# Designing a nanobody against a Bacillota cation transporter

The target is a cation transporter from Bacillota, possibly a single domain of it.

Target sequence: MIKKFRLEGLDCANCASKIENAIRKVEIIDSVTVDFMAAKLVIEAEESEIEEAIEISKGIIKKLEPEIVVKKR

Starting nanobody, numbered sequentially along the chain: QVQLVESGGGSAQPGGSLRLSCAVSGSVDSLYYAGWFRQAPGKQRELVARIGSILGTTNYADSVKGRFTISRDNGWNTVYLQSNSLKPEDSAVYYCNVQVFDLGRGDPENYWGQGTQVTVSS

The two are predicted to dock like this:
């Protein structure tokens, strides 16, 4: 299952890479993309685990770049 | 740093039960998952059960569904595996695992226990 979010306040390519690399290490995440140009987060995980994956990813973003706001499309 | 110590392993008869425990100690920041893996001789280590810390989402290997239950205490100081209706095929070394946020690295990191042997007689 794939879920997409907008990252408001994402204004640094290095910040995008840092977030993407950290989220990619979460055990249940099958794939992740943080697109700096589009300010977009894309998460793929199993349907049964996708909600846990989303909440963990939001937590990682809060720790790394606390000013970023994660929004649904 | 996180340390994990498993206990509760041993011998059981077919159809019996064992309760495995994993004591989690050290400085834990943002625990994401706790789980149990197992490895039998000549086989690869396989996931047995995993539980997420935020929503409590569980995942079980097909071979143990309905027989094993993963749980933990409220503080995540101990993670449990209740292993019921044991079969000879369940014989393996069982490892506790957690994934936490490593503040020094700025990303998730895995920790493993030393393992506890489970032997189910045939």
């Amino acid at each position: 299952m794939i879920k997409k979010f907008r990252l408001e306040g994402l204004d640094c390519a290095n910040c995008a890479s840092k977030i993407e690399n950290a989220i990619r290490k979460v055990e249940i995440i099958d794939s992740v993309t943080v697109d700096f140009m589009a300010a977009k987060l894309v998460i793929e995980a199993e349907e049964s685990e996708i909600e846990e994956a989303i909440e963990i990813s939001k937590g990682i973003i809060k720790k790394l770049e606390p000013e970023i706001v994660v929004k649904k499309r | 740093q996180v340390q994990l110590v498993e206990s509760g392993g041993g011998s059981a008869q077919p159809g019996g039960s064992l309760r495995l425990s994993c004591a989690v100690s050290g400085s834990v920041d943002s625990l994401y998952y706790a789980g149990w893996f197992r490895q039998a001789p000549g086989k690869q280590r396989e996931l047995v059960a995993r539980i997420g810390s935020i929503l409590g989402t569980t995942n079980y290997a097909d071979s143990v569904k309905g027989r094993f239950t993963i749980s933990r205490d409220n503080g995540w100081n101990t993670v449990y595996l209740q292993s019921n209706s044991l079969k000879p095929e369940d014989s393996a070394v069982y490892y506790c695992n957690v994934q936490v946020f490593d503040l020094g690295r700025g990303d998730p990191e895995n920790y493993w226990g030393q393992g506890t042997q489970v032997t189910v007689s045939s």

Nothing here is measured: all structures and binding effects are computational predictions.

## Design 1: R50W

Arg50, in the binder's CDR2, forms a salt bridge with the target's Glu49. What happens when tryptophan takes its place?

The modelled interface deteriorates sharply. Trp50 packs against the target's Ile28, Glu49 and Glu52 and hydrogen-bonds to Glu49, but a neutral ring probably cannot replace a positive charge on this acidic patch.

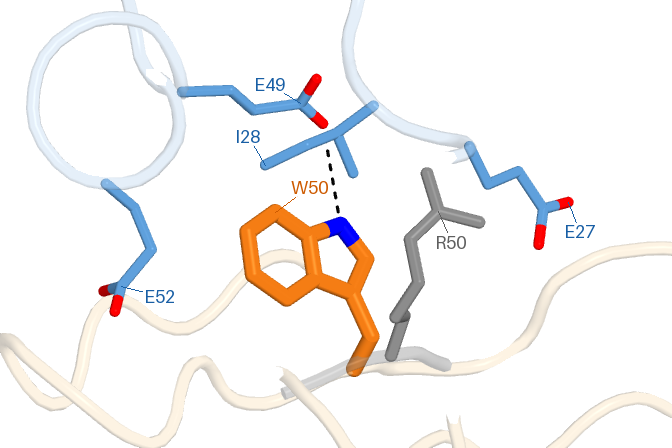
R50W beside target Glu27, Ile28, Glu49 and Glu52, with the old side chain gray, the new one orange and the target's residues blue. The close-ups each come from a single predicted structure, whose polar contacts are dashed; the description keeps to bonds found in a majority of the models.

## Design 2: L55M and F101K

Leu55 in CDR2 lies against the target's Glu51, Glu52 and Glu55, while Phe101 in CDR3 rests on its Lys63. How do methionine and lysine fare in their places?

The predicted loss is large, and the binder has no reliable placement. A lysine near Lys63 could be repelled, but either substitution may be responsible.

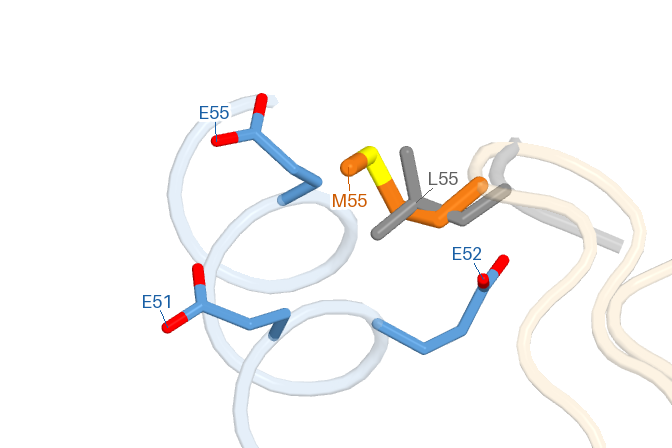
L55M with target Glu51, Glu52 and Glu55.

## Design 3: R105P

Arg105 in CDR3 sits close to another positive charge, the target's Lys25. What does a proline do here?

It is predicted to be strongly deleterious. Pro105 makes no lasting contact. The binder's Arg50 gains a salt bridge to Glu27, but its Asp29 loses one to Lys63 and its Asp107 leaves Ala22. Proline's restricted backbone may reshape the loop, outweighing any relief from repulsion.

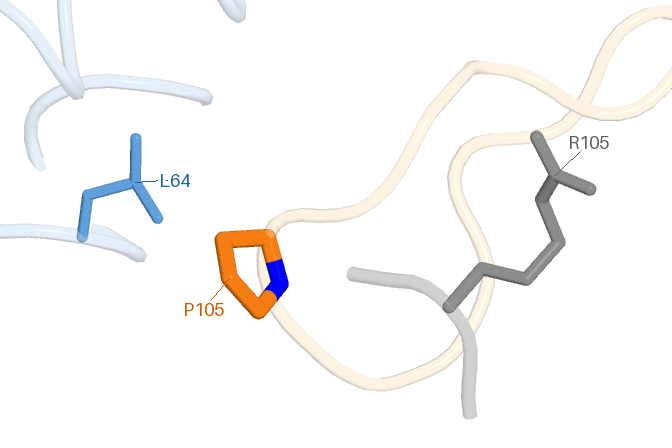
R105P with target Leu64, the old binder laid onto the new pose.

## Design 4: Y33R

Tyr33 in CDR1 packs against the target's Ile28, Glu52 and Ile56. How does arginine suit that mixed surface?

This design badly underperforms in silico, and its position on the target is uncertain. There are no dependable contacts to interpret, though a long, charged side chain may fit poorly beside the isoleucines.

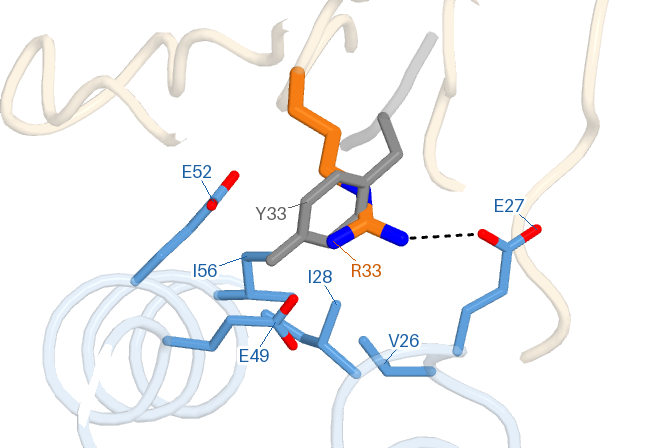
Y33R with target Val26, Glu27, Ile28, Glu49, Glu52 and Ile56.

## Design 5: Y33S

What if the same tyrosine, with its packing on Ile28, Glu52 and Ile56, shrinks to serine?

A weaker binder is expected. Ser33 has no steady hold on the target. The binder's Tyr32 shifts from Ile60 to Val26, and the Asp29 bridge to Lys63 disappears, although Arg50 gains a bridge to Glu27. Serine may offer too little nonpolar surface for this spot.

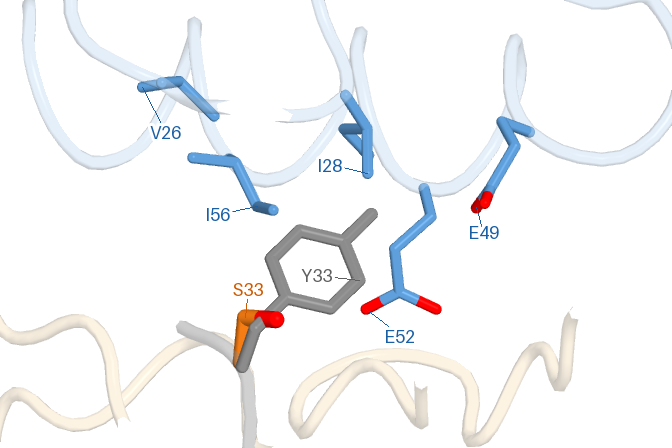
Y33S with target Val26, Ile28, Glu49, Glu52 and Ile56.

## Design 6: R50V

Can a small, nonpolar valine stand in for Arg50, the partner of the target's Glu49?

The result is a large predicted loss, with no convincing bound arrangement. Valine has neither arginine's reach nor its charge, and as with tryptophan, the missing salt bridge is the likely cost.

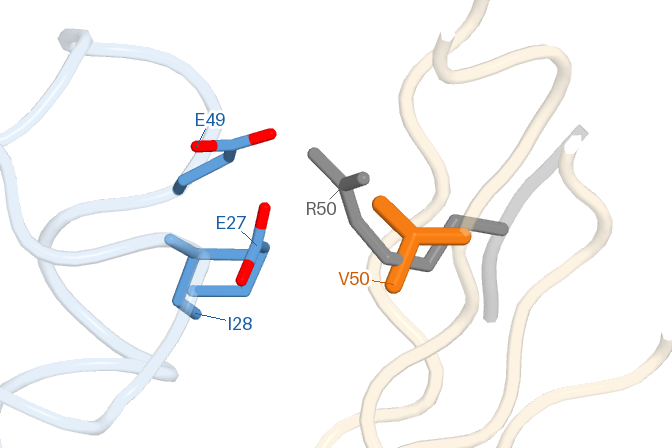
R50V with target Glu27, Ile28 and Glu49.

## Design 7: G52T

The binder's Gly52, in CDR2, only grazes the target's Glu52. What comes of giving it a threonine side chain?

The modelled interface deteriorates. Thr52 packs on Glu52 and hydrogen-bonds to it, but the binder's Gly56 loses its backbone hydrogen bond to that glutamate, and Leu55 comes off Glu55. The added side chain may disturb a loop already well fitted to the helix.

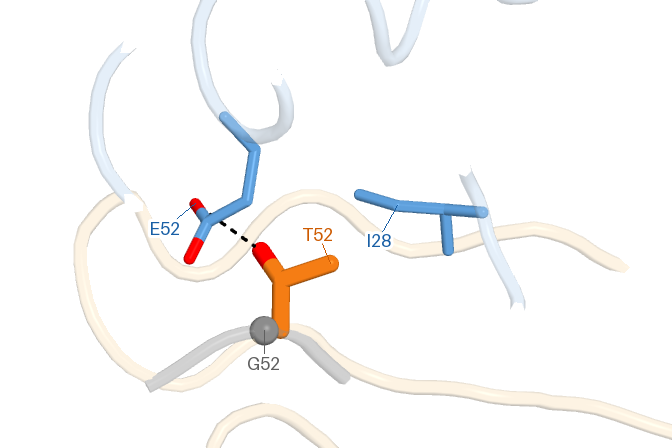
G52T with target Ile28 and Glu52.

## Design 8: P108E and N110P

In CDR3, Pro108 packs on the target's Ala22 and Lys25, and Asn110 brushes its Glu27. What follows when they become glutamate and proline?

Together they underperform in silico. Neither new residue keeps a consistent contact, and the binder's Asp107 stops packing on Ala22 and Lys25. Moving a proline plausibly changes the loop's shape, though the two effects cannot be separated.

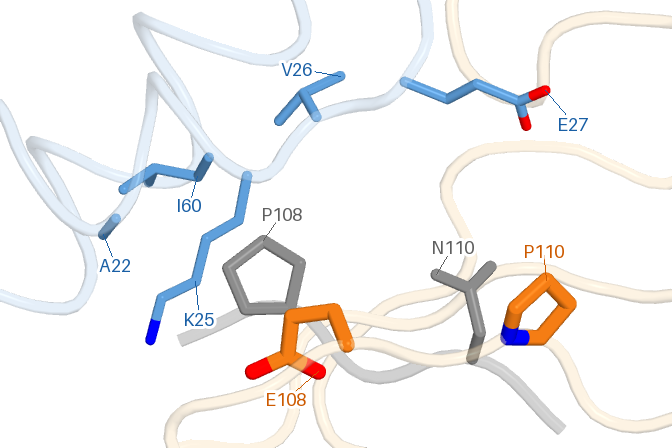
P108E and N110P with target Ala22, Lys25, Val26, Glu27 and Ile60.

## Design 9: S53A and D107E

Ser53 in CDR2 makes a backbone hydrogen bond to the target's Glu52. Asp107 in CDR3 packs on Ala22 and Lys25 and forms a salt bridge with the latter. What do alanine and glutamate change?

The modelled interface improves, and this becomes the best design so far, with both substitutions carried forward. Ala53 keeps the backbone bond, which needs no hydroxyl, and Glu107 keeps the packing and salt bridge with Lys25. Glutamate's extra length might ease that pairing, but such similar contacts do not reveal which substitution helps.

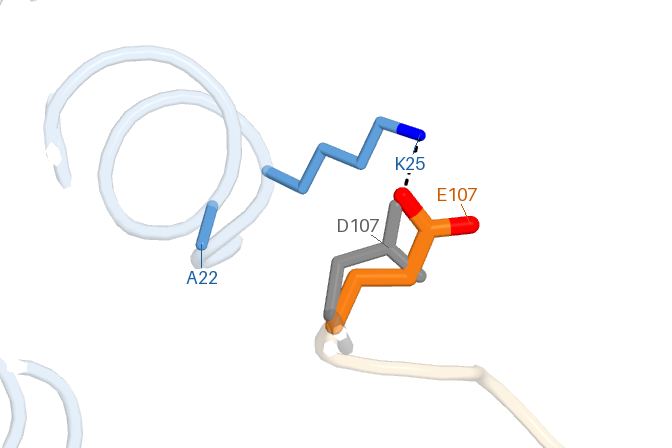
D107E with target Ala22 and Lys25.

## Design 10: L55K

Leu55 lies across the target's Glu51, Glu52 and Glu55, with a backbone hydrogen bond to Glu52. How does lysine fare among these acids?

It is predicted to be deleterious. Lys55 keeps the same contacts without forming a salt bridge, while the binder's Tyr33 moves from Ile28, Glu52 and Ile56 to Glu27. Leucine may be better at covering the nonpolar stems of the glutamates.

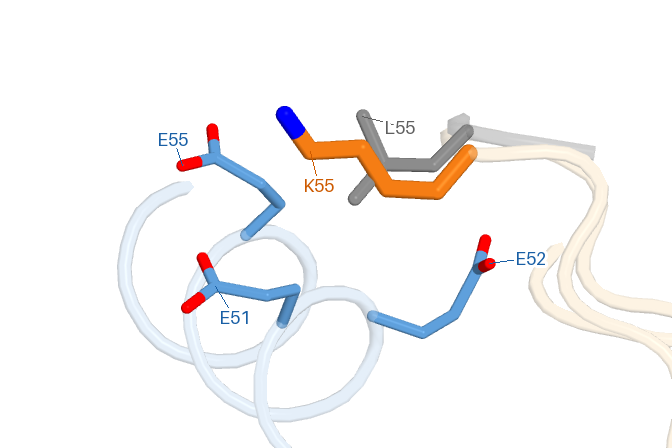
L55K with target Glu51, Glu52 and Glu55.

## Design 11: R50D and L55N

Arg50 now packs on the target's Ile28 as well as pairing with Glu49, and Leu55 still covers Glu51, Glu52 and Glu55. What happens with aspartate and asparagine instead?

A much weaker binder is expected, and no trustworthy pose emerges. Aspartate would bring negative charge toward Glu49, and asparagine offers less nonpolar surface than leucine. Either or both could explain the result.

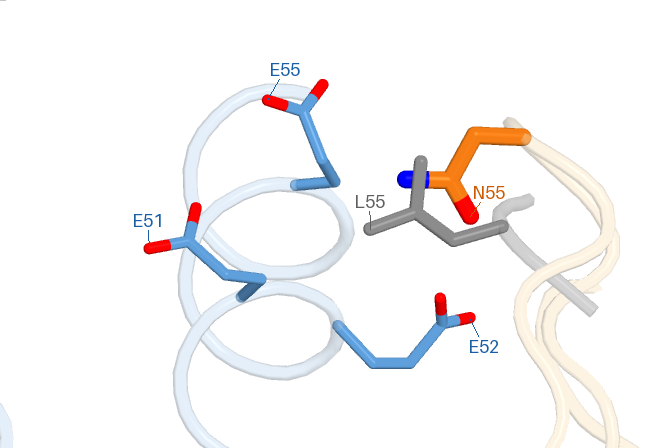
L55N with target Glu51, Glu52 and Glu55.

## Design 12: Y33F and F101N

Tyr33 touches the target's Ile28, Glu52 and Ile56, while Phe101 now lies on Ile60, Lys63 and Leu64. What is the effect of phenylalanine at the first position and asparagine at the second?

The pair brings a predicted loss. Phe33 retains the tyrosine's packing and adds Val26, whereas Asn101 scarcely reaches Lys63. Uncovering the hydrophobic patch at Ile60 and Leu64 is a plausible cause, though neither substitution is tested alone.

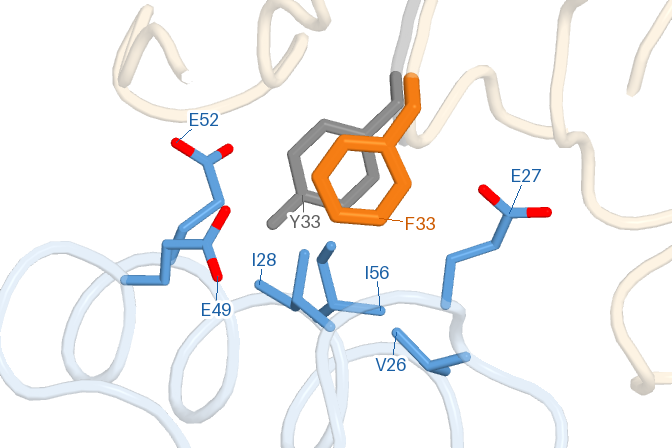
Y33F with target Val26, Glu27, Ile28, Glu49, Glu52 and Ile56.

## Design 13: Y33T

And what if threonine replaces Tyr33 against the target's Ile28, Glu52 and Ile56?

This design outperforms the best design so far in silico and takes its place. Thr33 only skims Glu27 and Ile28, and the Asp29 bridge to Lys63 is lost. However, the binder's Thr57 and Asn59 now pack on Glu49, and Asn59 hydrogen-bonds to Glu46.

A compact residue may let CDR2 settle closer. Size cannot be everything, given the predicted loss with serine before S53A and D107E were added, so threonine's methyl group or branching may matter too.

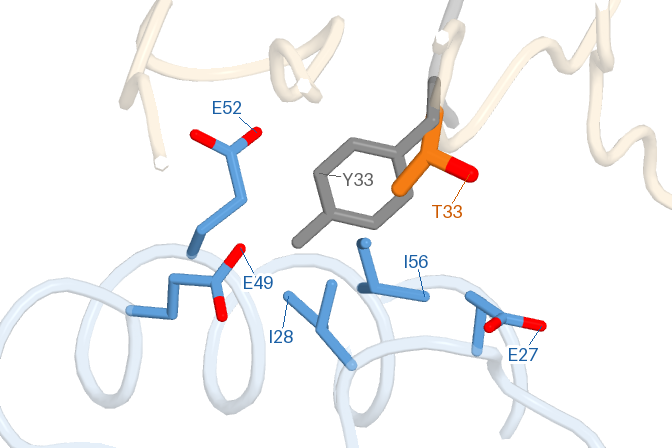
Y33T with target Glu27, Ile28, Glu49, Glu52 and Ile56.

## Design 14: R50H

Can histidine take over Arg50's packing on the target's Ile28 and its pairing with Glu49?

The modelled interface deteriorates. His50 still touches Ile28, but the salt bridge becomes a hydrogen bond, and the binder's Asn59 loses its bond to Glu46. Shorter and mostly uncharged at neutral pH, histidine seems only a partial substitute.

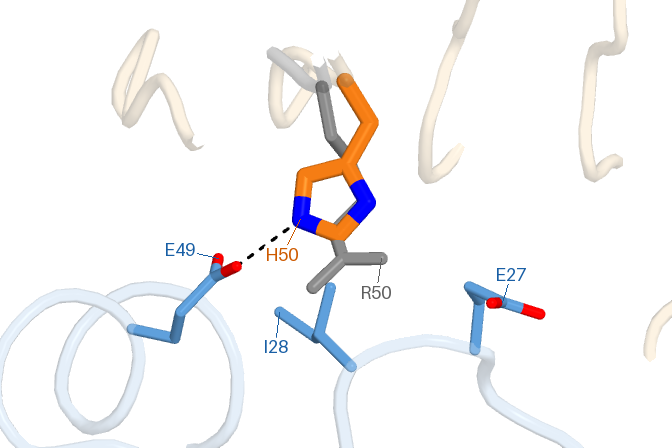
R50H with target Glu27, Ile28 and Glu49.

## Design 15: T33Y and G56L

Thr33 lightly touches the target's Glu27 and Ile28, and Gly56 in CDR2 makes a backbone hydrogen bond to Glu52. What results from restoring tyrosine and replacing the glycine with leucine?

The combination is predicted to be strongly deleterious. Tyr33 packs on and hydrogen-bonds to Glu27, and Leu56 keeps the backbone bond, but the binder's Thr57 leaves Glu49 and Asn59 loses Glu46. The reversion may undo the closer fit of CDR2, and leucine may strain a turn suited to glycine.

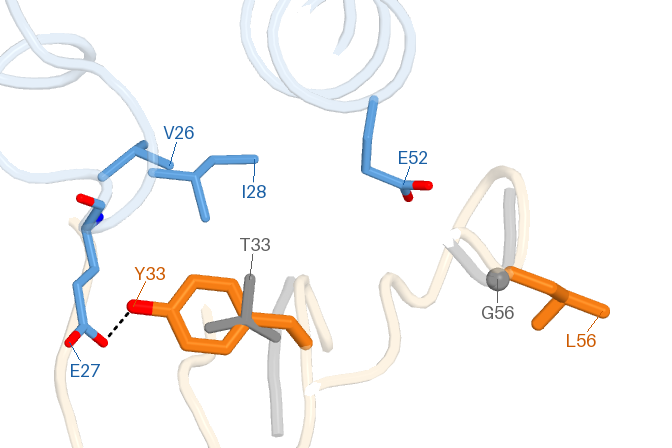
T33Y and G56L with target Val26, Glu27, Ile28 and Glu52.

## Design 16: R50L

Arg50 both packs on the target's Ile28 and pairs with Glu49. How does leucine, which offers packing alone, compare?

It underperforms in silico. Leu50 rests on Glu27 instead, the salt bridge is gone, and the binder's Asn59 again loses Glu46. Every replacement at this position points to the value of a long, positive side chain.

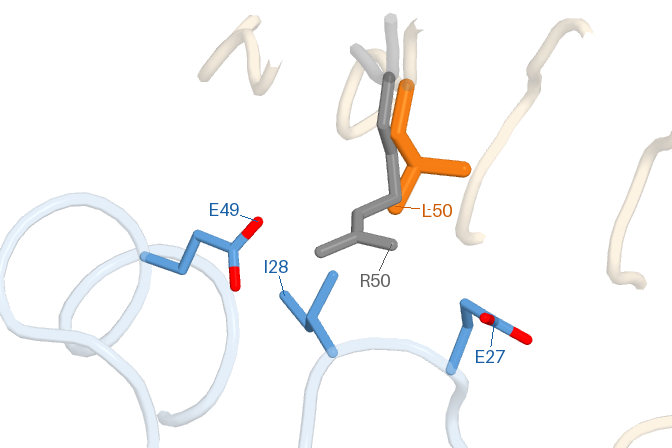
R50L with target Glu27, Ile28 and Glu49.

## Design 17: Y32W and I54V

Tyr32 in CDR1 packs on the target's Ile56 and Ile60. Ile54 in CDR2 packs on Glu55 and Ile56, with a backbone hydrogen bond to Glu52. What happens when they become tryptophan and valine?

The predicted loss is large. Both keep their contacts and Trp32 adds Val26, yet the binder's Thr57 loses Glu49, Asn59 loses Glu46 and Gln99 loses Val26. The larger ring may displace its neighbors, although valine's smaller size could also contribute.

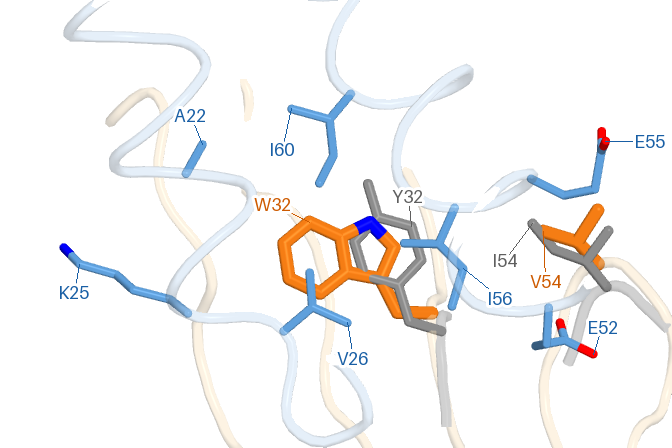
Y32W and I54V with target Ala22, Lys25, Val26, Glu52, Glu55, Ile56 and Ile60.

## Design 18: Y32L

What if Tyr32, lying on the target's Ile56 and Ile60, changes to leucine on its own?

A stronger binder is expected, and the substitution is kept. Leu32 only grazes Val26, Ile56 and Ile60, but the binder's Thr33 now packs on Glu27 and its Leu103 on Lys63. Ala53 gives up its backbone bond to Glu52, and Glu107 no longer packs on Ala22. Less bulk may let the surrounding loops seat better.

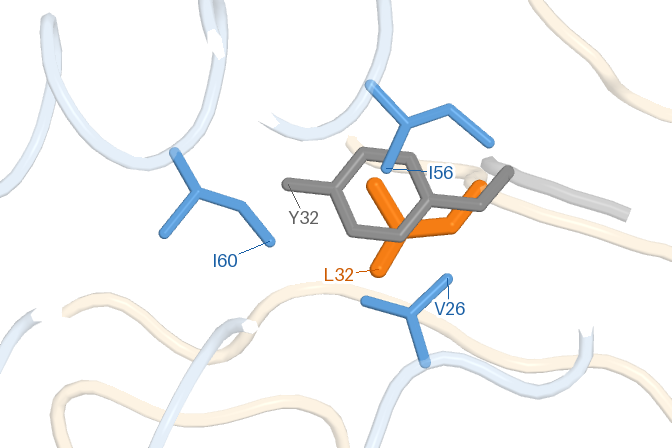
Y32L with target Val26, Ile56 and Ile60.

## What this target wants from a binder

Design 18 is the best overall, combining Y32L, Y33T, S53A and D107E. Its interface is modelled with confidence, and it far outperforms the starting nanobody in silico.

Final sequence: QVQLVESGGGSAQPGGSLRLSCAVSGSVDSLLTAGWFRQAPGKQRELVARIGAILGTTNYADSVKGRFTISRDNGWNTVYLQSNSLKPEDSAVYYCNVQVFDLGRGEPENYWGQGTQVTVSS

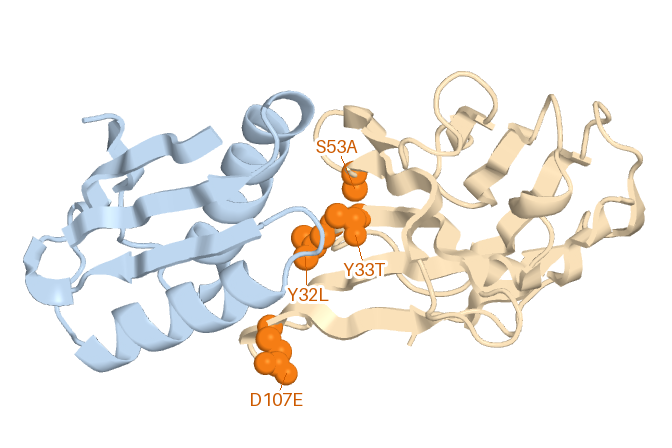
The final complex, with the target pale blue, the binder pale orange and the side chains that differ from the start as orange spheres.

The predictions favor arginine at binder position 50, where it now forms salt bridges with the target's Glu27 and Glu49 and packs on Ile28. They also favor a closely fitted CDR2, with glycines retained at 52 and 56. The backbone from Ile54 to Thr57 hydrogen-bonds to the target's Glu52, nonpolar Ile54 and Leu55 cover the helix, and polar Asn59 reaches Glu46 and Glu49.

In CDR3, the favored design places Phe101 on the target's Ile60, Lys63 and Leu64, with Leu103 also on Lys63. Acidic Glu107 pairs with Lys25, Pro108 packs on Ala22 and Lys25, and Gln99 hydrogen-bonds to the backbone of Lys25 and Glu27. In CDR1, leucine at 32 and threonine at 33 are preferred to the original tyrosines.

The predictions argue against removing the charge at 50, placing arginine or serine at 33, or putting lysine at 55 or proline at 105. Polar replacements for Phe101 also look unfavorable, though they appear only in paired substitutions. Throughout, a residue's extra contacts seem to count for less than how well it lets the rest of the binder fit.